A glutamate juts into the binding site from one of the target's loops, with an alanine on either side and a patch of hydrophobic helix nearby. The target is a TrbM/KikA/MpfK family conjugal transfer protein from Arsenophonus, possibly just one domain of it, and the binder is an antibody Fv. All structures here are modeled, so read every effect on binding as a prediction.

Target sequence: MRKTFLLLIITLFSGYSVAQNVDTDDPCTVFLCMAGKVRGENPSECAAPVKTFVNILKWKKGHIRWSKTIDARKVFLSGCAEADPVEISKIISKFGRMR

Starting Fv: VH: EVQLVQSGAEVKKPGASVKVSCKASGYIFDLFKMYWVRQAPGQGLEWIGEIRPGSGTTNFNEKFKSRATLTVDTSTSTAYLELSSLRSEDTAVYYCARLLLLGYWGQGTLVTVSS VL: DIQMTQSPSSLSASVGDRVTITCKASQNVYNRLAWFQQKPGKAPKGLIRSTTILLSGVPSRFSGSGSGTDFTLTISSLQPEDFATYYCQQYNSNTSTFGQGTKVEIK

Here is the predicted structure of the unmutated complex.
């Protein structure tokens, strides 16, 4: 009963945090999940999109180049044309160096 | 669920102004651009402009740039379109929309401009 | 300004038909292309974004393809509820433009 009702709620609540068919590599999906994380939201369907963001890394001599990593993460999020650049900047400010 | 609820129909005389409201709910208003689109009777969709709620930055179709104003009130999650110097050819249904990620449109606001 | 031209302007089709609508941009819009459906008296409904990505709740019989300047919306098996007007939209630059629309009518 409760699990069946929860599945119906997920399909009825197609908001930014509960979409069933989440494309984990889509810049808009990653942006939405990271923007939610800035606001203290961490729904389970965002685990893979957050991992996509974290896995954007630039390396030099076996070490993470954080300035280039931050730039790459910003460029990736900017692939979402709908996203507000101010909100991208907030994500990068808080999570641009997240492992 | 995401909802965009617009203000009611308006009847205006030529030369007047109209202000249409669009109240958003079910998502974080500041994250995404709000688009404004109109549709004259029997015609296609025409982009008016867009506003980014976080920065207040706007972009306009050149056709409307001198007469259209887009604003937001982030405390009420409400976007506004004001169109001035109305003409009969401005008679249309006006929509607010969040087009890209989830494809949500307001119900539309009919603005009729007639003598 | 980027001009968007849809073909055809209208078409007649039967339930079960495969329907193809094309949209051509006057310059490169990359994959920044969306499709919408509108029924008479109703607000438009989003179908596809980023050329190929179906929006939530859109039936899998809808698909999008193309890149750059040439784009296609396909309905693999037309259903009674699909008789509507379809619009493409480019959103590549700081402006946006819609195609003129394609009306899909019952034969």
């Amino acid at each position: 009963m409760r699990k069946t009702f929860l599945l119906l709620i997920i399909t009825l609540f197609s908001g930014y945090s509960v979409a069933q068919n989440v494309d984990t590599d889509d810049p808009c999906t990653v942006f939405l999940c990271m923007a939610g994380k800035v606001r203290g939201e961490n729904p389970s369907e965002c685990a893979a999109p957050v991992k996509t963001f974290v896995n954007i890394l630039k390396w030099k001599k076996g070490h993470i180049r954080w300035s280039k990593t931050i730039d790459a993460r910003k460029v990736f999020l900017s692939g979402c044309a709908e996203a507000d650049p101010v909100e991208i900047s907030k994500i990068i400010s808080k999570f641009g160096r997240m492992r | 669920e995401v909802q965009l609820v617009q203000s009611g129909a308006e009847v205006k005389k030529p030369g007047a102004s109209v202000k249409v409201s669009c109240k958003a709910s079910g998502y974080i208003f500041d994250l995404f651009k709000m688009y404004w689109v109109r549709q004259a009777p029997g015609q296609g969709l025409e982009w008016i402009g867009e506003i980014r709620p976080g920065s207040g930055t706007t972009n306009f179709n050149e056709k409307f740039k001198s007469r259209a104003t887009l604003t937001v009130d982030t405390s009420t999650s409400t976007a506004y379109l004001e169109l001035s110097s109305l003409r009969s050819e401005d008679t249309a249904v006006y929509y607010c929309a969040r087009l890209l990620l989830l494809g949500y449109w307001g119900q539309g606001t009919l603005v009729t401009v007639s003598s | 300004d980027i001009q968007m031209t849809q073909s055809p302007s209208s078409l007649s089709a039967s339930v079960g038909d495969r329907v193809t609508i094309t949209c051509k941009a006057s310059q490169n819009v990359y994959n920044r292309l969306a499709w919408f459906q509108q029924k008479p008296g109703k607000a438009p409904k989003g179908l596809i974004r980023s050329t190929t990505i179906l929006l939530s709740g859109v039936p899998s019989r809808f698909s999008g393809s193309g890149s750059g300047t040439d784009f296609t919306l396909t309905i693999s098996s037309l259903q009674p509820e699909d008789f509507a007007t379809y619009y493409c939209q480019q959103y590549n630059s700081n402006t946006s433009t819609f195609g003129q629309g394609t009306k899909v009518e019952i034969k």

Binder residues are marked HC (heavy chain) or LC (light chain), and unmarked residues belong to the target. Numbering is sequential along each chain and follows no antibody scheme.

At the start, HC L31, F32 and L101 cover the helical residues C28, F31, L32 and A35. HC K33 and L100 lie against the glutamate, E82, while LC R49 forms a salt bridge with D26. Each mutant is compared with the parent, the best design so far, and replaces it only if predicted to bind better.

## Mutant 1

Against the target, HC G26Y/I28V/S55V makes for a worse predicted binder. In the parent, HC G26 has no lasting contact, HC I28 leans on R39, and HC S55 grazes D84. Valine shortens the reach toward R39, and tyrosine replaces a flexible glycine with bulk. Either could matter, but the mutant cannot be placed reliably on the target, so the cause stays open.

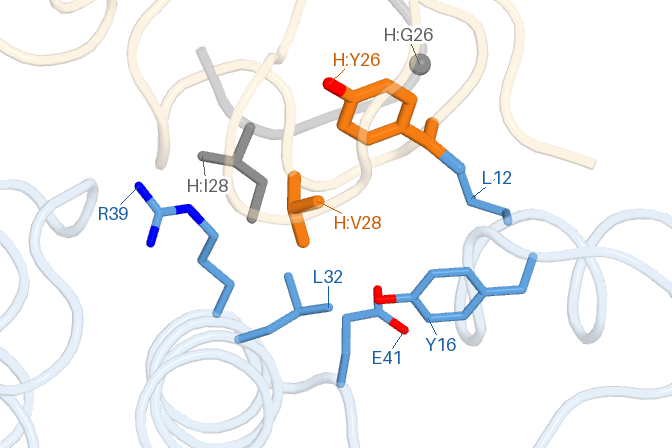
HC I28V and G26Y near target Y16, L32 and R39, with old side chains gray, new ones orange and target residues blue. Only one of the repeated predictions is pictured each time, with dashes for its possible hydrogen bonds; some don't hold up in repeat predictions, and the text doesn't count them.

## Mutant 2

Of the parent and HC G26S/S55D, the better predicted binder is the parent. The mutant's placement is again uncertain. Aspartate at HC 55 would put a negative charge beside D84, so repulsion is plausible, although the lost glycine may also contribute.

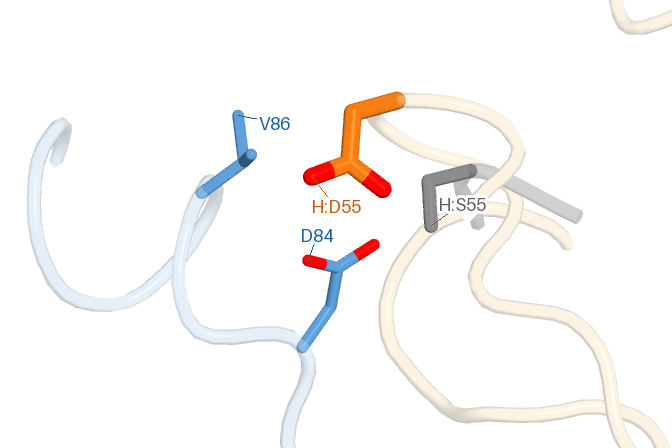
HC S55D with target D84 and V86.

## Mutant 3

Predicted binding for HC L31W/L102T is stronger than for the parent. HC L31 rested on F31, A35 and E87. Tryptophan trades F31 for F13 and R39, hydrogen-bonds to E87, and pairs its backbone with that of D84. Its broad ring and NH group plausibly suit this partly greasy, partly charged surface. HC 102 has no stable contact before or after.

The Fv also shifts: HC K33 gains a hydrogen bond to the A81 backbone, while HC R52 loses its bond to A83. Neither swap is tested alone, and both carry forward.

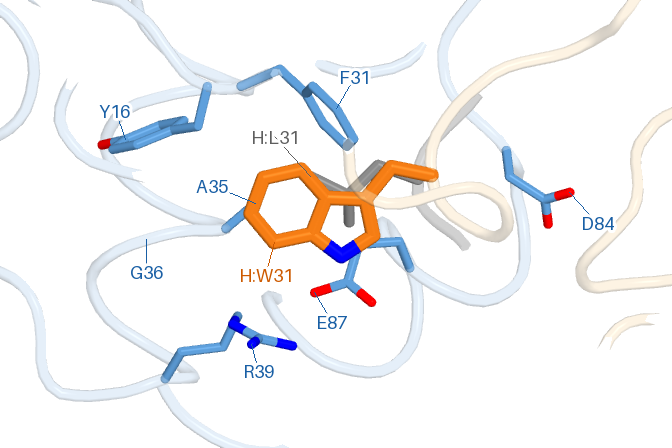
HC L31W among target F31, A35, R39, D84 and E87.

## Mutant 4

Introduced into this parent, HC W31L/M34I/L99R is a predicted setback. Leucine keeps A35, R39 and E87 but loses F13 and the tryptophan's hydrogen bonds. HC 34 stays off the target. Arginine at HC 99 turns a glancing contact with E82 into a salt bridge, yet the Fv moves and HC K33 loses its bonds to the A81 and E82 backbones. The new charge pair apparently cannot repay those losses.

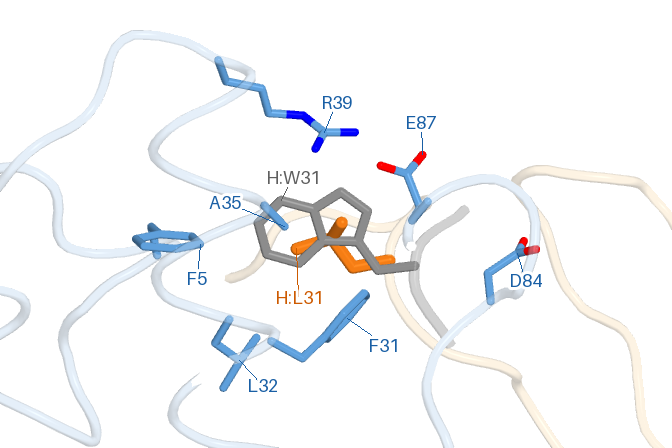
HC W31L among target F31, A35, R39 and E87.

## Mutant 5

With HC G26I/W31H/G54R, the Fv is expected to hold the target far less firmly. No dependable model of the complex emerges. Histidine offers less surface than tryptophan to A35 and R39. HC G54 hydrogen-bonds to D84 through its backbone, an approach that arginine might obstruct, while isoleucine adds bulk where HC G26 skims S14 and G15.

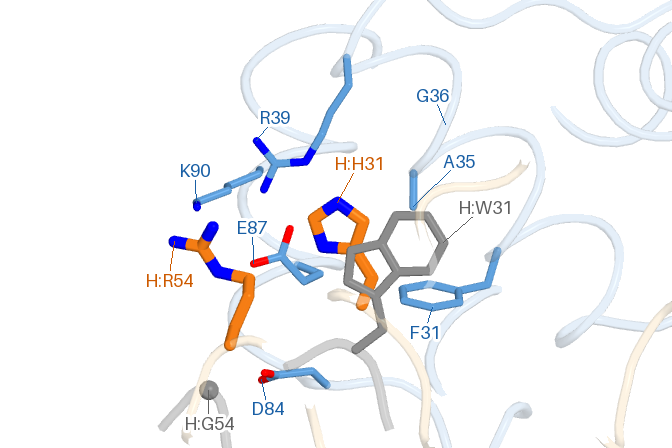
HC W31H and G54R near target A35, R39, D84 and E87.

## Mutant 6

Set HC W31L/R52G/LC Y91L against the parent, and the predicted advantage goes to the mutant. This time leucine at HC 31 settles on F31, A35 and E87 and keeps the backbone bond to D84. HC 52 gives up its contact with P85 and only brushes D84, while LC 91 still rests on A81.

As the Fv shifts, HC Y35 reaches E82, and HC S55 meets V86 and adds a hydrogen bond to D84. Removing the long arginine may let CDR-H2 sit closer, though no mutant isolates that effect. All three swaps are kept. Notice that W31L has now appeared in both a loss and a gain, so its company matters.

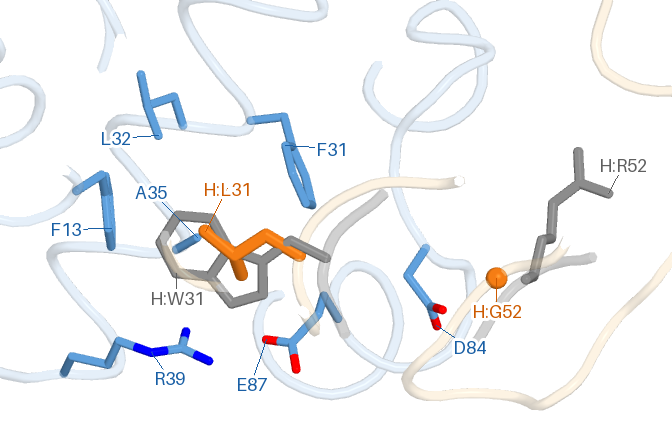
HC W31L and R52G near target F31, A35, D84 and E87.

## Mutant 7

HC D30H/S55R/L101M makes for a better predicted binder. HC D30 hovered at the edge of the acidic D84 and E87, whereas histidine lies against E87. Arginine at HC 55 keeps V86 but gives up the hydrogen bonds to D84. Both swaps make the Fv less negative beside an acidic stretch, which may help even without a new salt bridge.

At HC 101, flexible methionine keeps C28 and the backbone bond to E82, and exchanges close packing with E82 for the hydrophobic L32. HC P53 also comes to rest on D84. The credit cannot be divided, and this mutant becomes the parent.

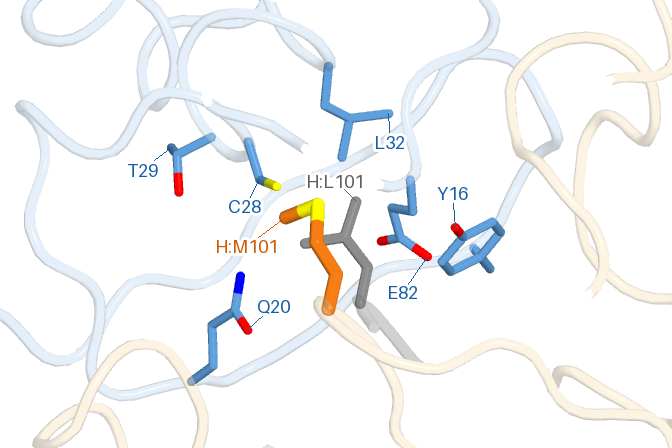
HC L101M with target C28, T29, L32 and E82.

## Mutant 8

Between the parent and HC H30T/LC I53Y, neither is the better predicted binder. Threonine lets go of E87 and merely grazes D84, while LC 53 moves from D26 to D23. CDR-H1 picks up F5 and L8 as HC L31 loses F31. These exchanges seem to balance, and the parent stays.

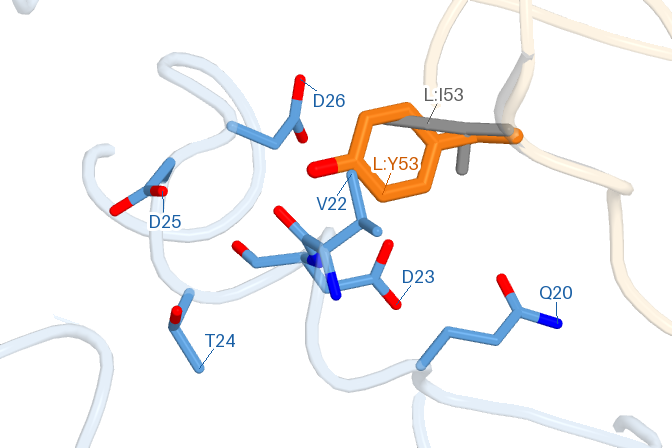
LC I53Y near target D23 and D26, with the old binder laid onto the new pose.

## Mutant 9

Predicted binding for HC F32L/T57D/LC I53Y is weaker than for the parent. The HC F32 ring spanned F31, L32 and E82, but leucine reaches only E82. HC L31 also loses F31, and HC L100 loses A81. HC 57 stays clear of the target, and the new LC tyrosine touches D26 and hydrogen-bonds to D23. Since LC I53Y was tolerated in mutant 8, uncovering the hydrophobic patch is the likeliest cost, though the added negative charge could contribute.

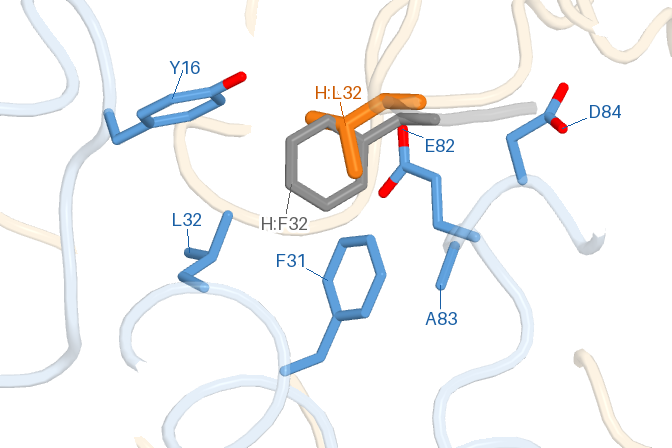
HC F32L with target F31, L32 and E82.

## Mutant 10

HC L31S/F32H/R98N is a large predicted setback. It leaves the Fv without a well-defined position on the target. Serine and histidine put polar groups where hydrophobic side chains covered F31, L32 and A35. Neutral asparagine cannot reproduce the salt bridge from HC R98 to E82. Any of these could be costly.

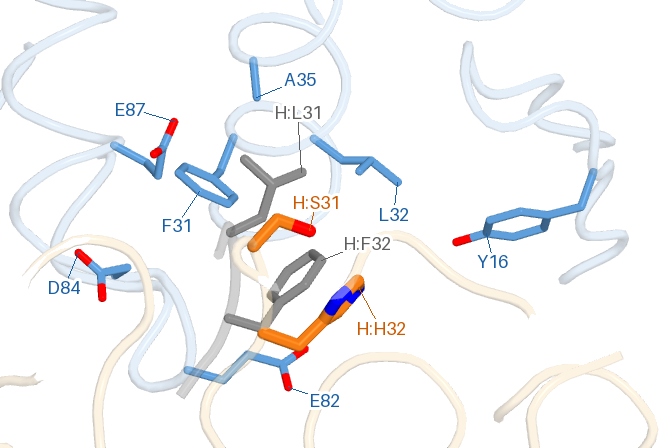
HC L31S and F32H near target F31, L32, A35 and E82, with the mutant laid onto the parent's pose.

## Mutant 11

With HC L31G/Y35R/G52F, the modeled grip on the target is far weaker. The new contacts are too uncertain to read. Glycine removes the side chain that covered F31 and A35, and phenylalanine may crowd D84, which HC G52 only skimmed. Arginine might seem a natural partner for E82, but it replaces a tyrosine already resting there.

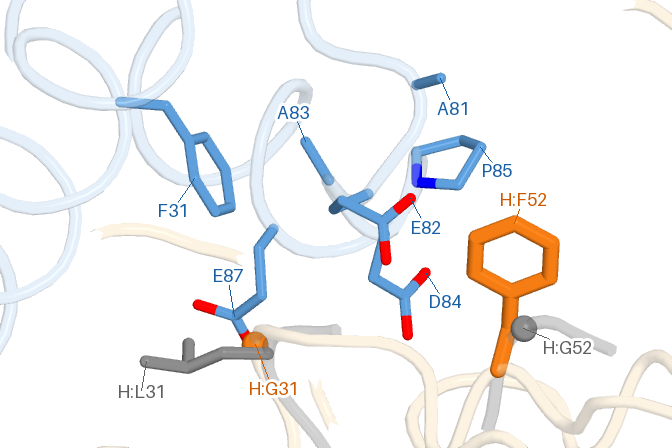
HC L31G and G52F near target F31, D84 and E87.

## Mutant 12

In HC M101N/LC I53Y versus the parent, the predicted advantage goes to the parent by a wide margin. Asparagine loses C28, L32 and the backbone bond to E82, keeping only a faint touch on that glutamate. LC 53 moves from D26 to D23, just as in the neutral mutant 8. This points to HC M101N, whose short, polar side chain is probably a poor match for the hydrophobic helix face.

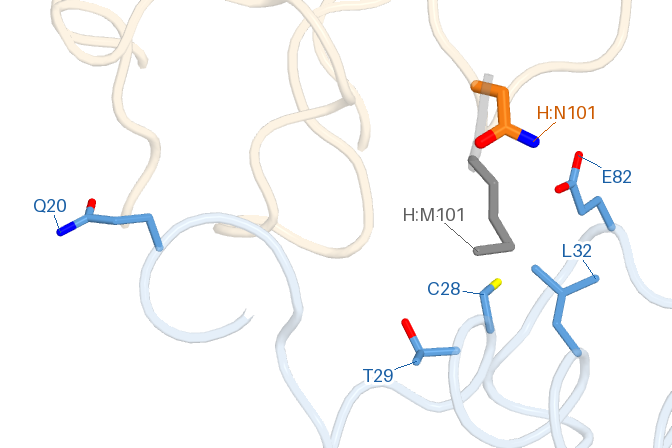
HC M101N with target C28, L32 and E82.

## Mutant 13

HC H30Q/K33S/P53R makes for a much worse predicted binder. Its docking is unresolved. In the parent, HC K33 lies along A81 and E82 and hydrogen-bonds to both backbones, and serine lacks its length and charge. HC P53 rests on D84 and may help shape CDR-H2. HC H30 contacts E87, but it has been replaced before without a net cost, so the other swaps look more suspect.

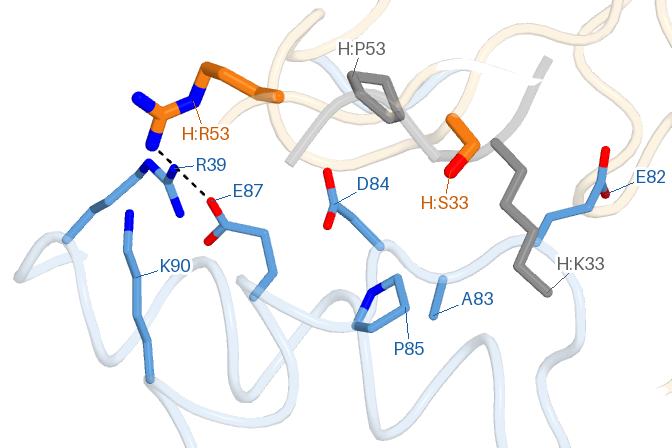
HC K33S and P53R near target E82, A83 and D84.

## Mutant 14

Of the parent and HC Y27F/K33R, the parent is predicted to bind far better. Both swaps look conservative, yet the mutant finds no convincing placement. HC Y27 only brushed Y16 and loses just a hydroxyl. Arginine keeps the charge at HC 33, but its broad guanidinium may not fit where lysine meets the A81 backbone. That would make shape as important as charge, although the swaps are not separated.

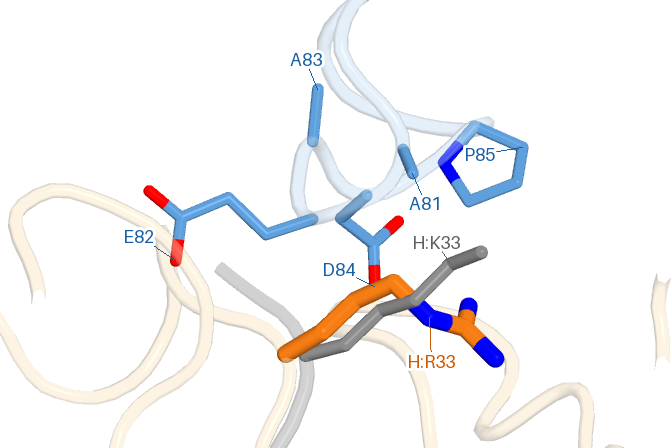
HC K33R near target A81 and E82, with the mutant laid onto the parent's pose.

## Mutant 15

Predicted binding for HC H30T/M34I is about level with the parent. Threonine trades E87 for light contact with R39 and D84, and HC 34 remains away from the target. LC R49 gains a hydrogen bond to T29, while HC L31 loses F31 and HC P53 loses D84. Together with mutant 8, this suggests that histidine is not essential at HC 30. The parent is retained.

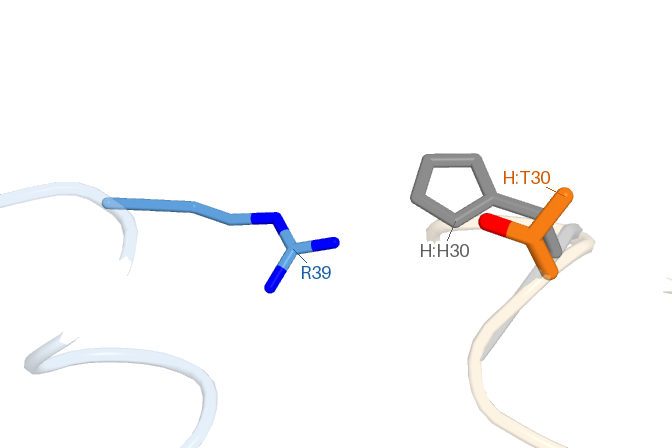
HC H30T near target R39, with the old binder laid onto the new pose.

## Mutant 16

Introduced together, HC Y35A/G52K/G54Y are a major predicted setback. The model cannot settle on how this mutant binds. Alanine removes the ring that lay against E82, and both glycines beside D84 acquire large side chains. Crowding may outweigh any attraction between the lysine and the acidic loop.

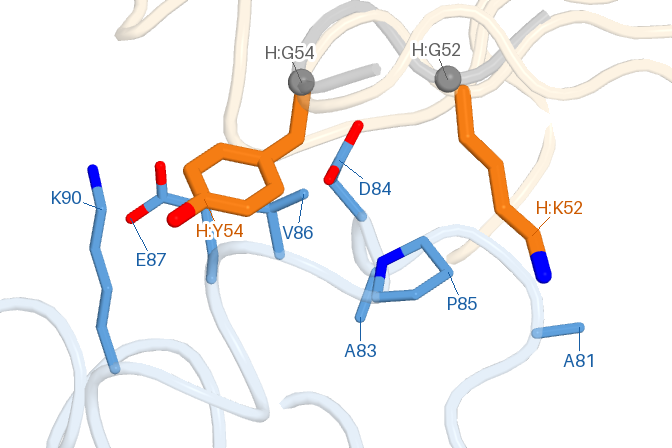
HC G54Y and G52K near target D84, P85 and V86, with the mutant laid onto the parent's pose.

## Mutant 17

With HC G26N/F32I/K33Q, the Fv is expected to hold the target much less firmly. Again there is no trustworthy complex to inspect. HC G26 only grazed Y16, but isoleucine removes the ring spanning F31 and L32, and glutamine removes the positive charge beside E82. The result agrees with earlier losses involving these positions without singling one out.

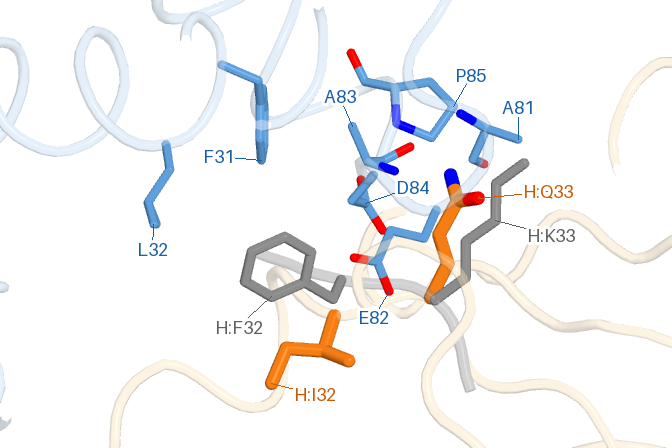
HC K33Q and F32I near target F31, L32, A81 and E82, with the mutant laid onto the parent's pose.

## The resulting Fv

The best design is mutant 7, which carries HC D30H/R52G/S55R/L101M/L102T and LC Y91L. It is predicted to bind far better than the starting Fv, and its interface is modeled with confidence.

Final Fv: VH: EVQLVQSGAEVKKPGASVKVSCKASGYIFHLFKMYWVRQAPGQGLEWIGEIGPGRGTTNFNEKFKSRATLTVDTSTSTAYLELSSLRSEDTAVYYCARLLMTGYWGQGTLVTVSS VL: DIQMTQSPSSLSASVGDRVTITCKASQNVYNRLAWFQQKPGKAPKGLIRSTTILLSGVPSRFSGSGSGTDFTLTISSLQPEDFATYYCQQLNSNTSTFGQGTKVEIK

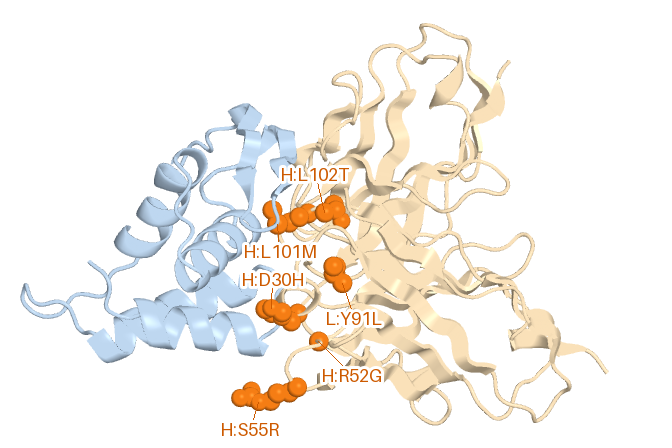
The whole final complex, with the target pale blue, the binder pale orange and side chains that differ from the start as orange spheres.

## What this target wants

The predictions favor a binder that surrounds E82: lysine at HC 33 bonding to the A81 and E82 backbones, arginine at HC 98 supplying a salt bridge, and HC Y35 and L100 lying alongside. The neighboring helix face calls for hydrophobic cover, with leucine or tryptophan at HC 31, phenylalanine at HC 32, and methionine or leucine at HC 101.

Near D84, the models favor a compact CDR-H2 with HC G52, P53 and G54, and they accommodate arginine at HC 55. LC R49 pairs with D26 and LC L91 covers A81, while HC 30, HC 34 and LC 53 appear more forgiving.

The predictions argue against small or polar side chains over the hydrophobic patch, added negative charge near D84, bulk at HC 52 or 54, and replacing HC K33, even with arginine. Every mutant that replaces HC G26 also fares worse. Because all the swaps come in combinations, these preferences remain inferences about each position.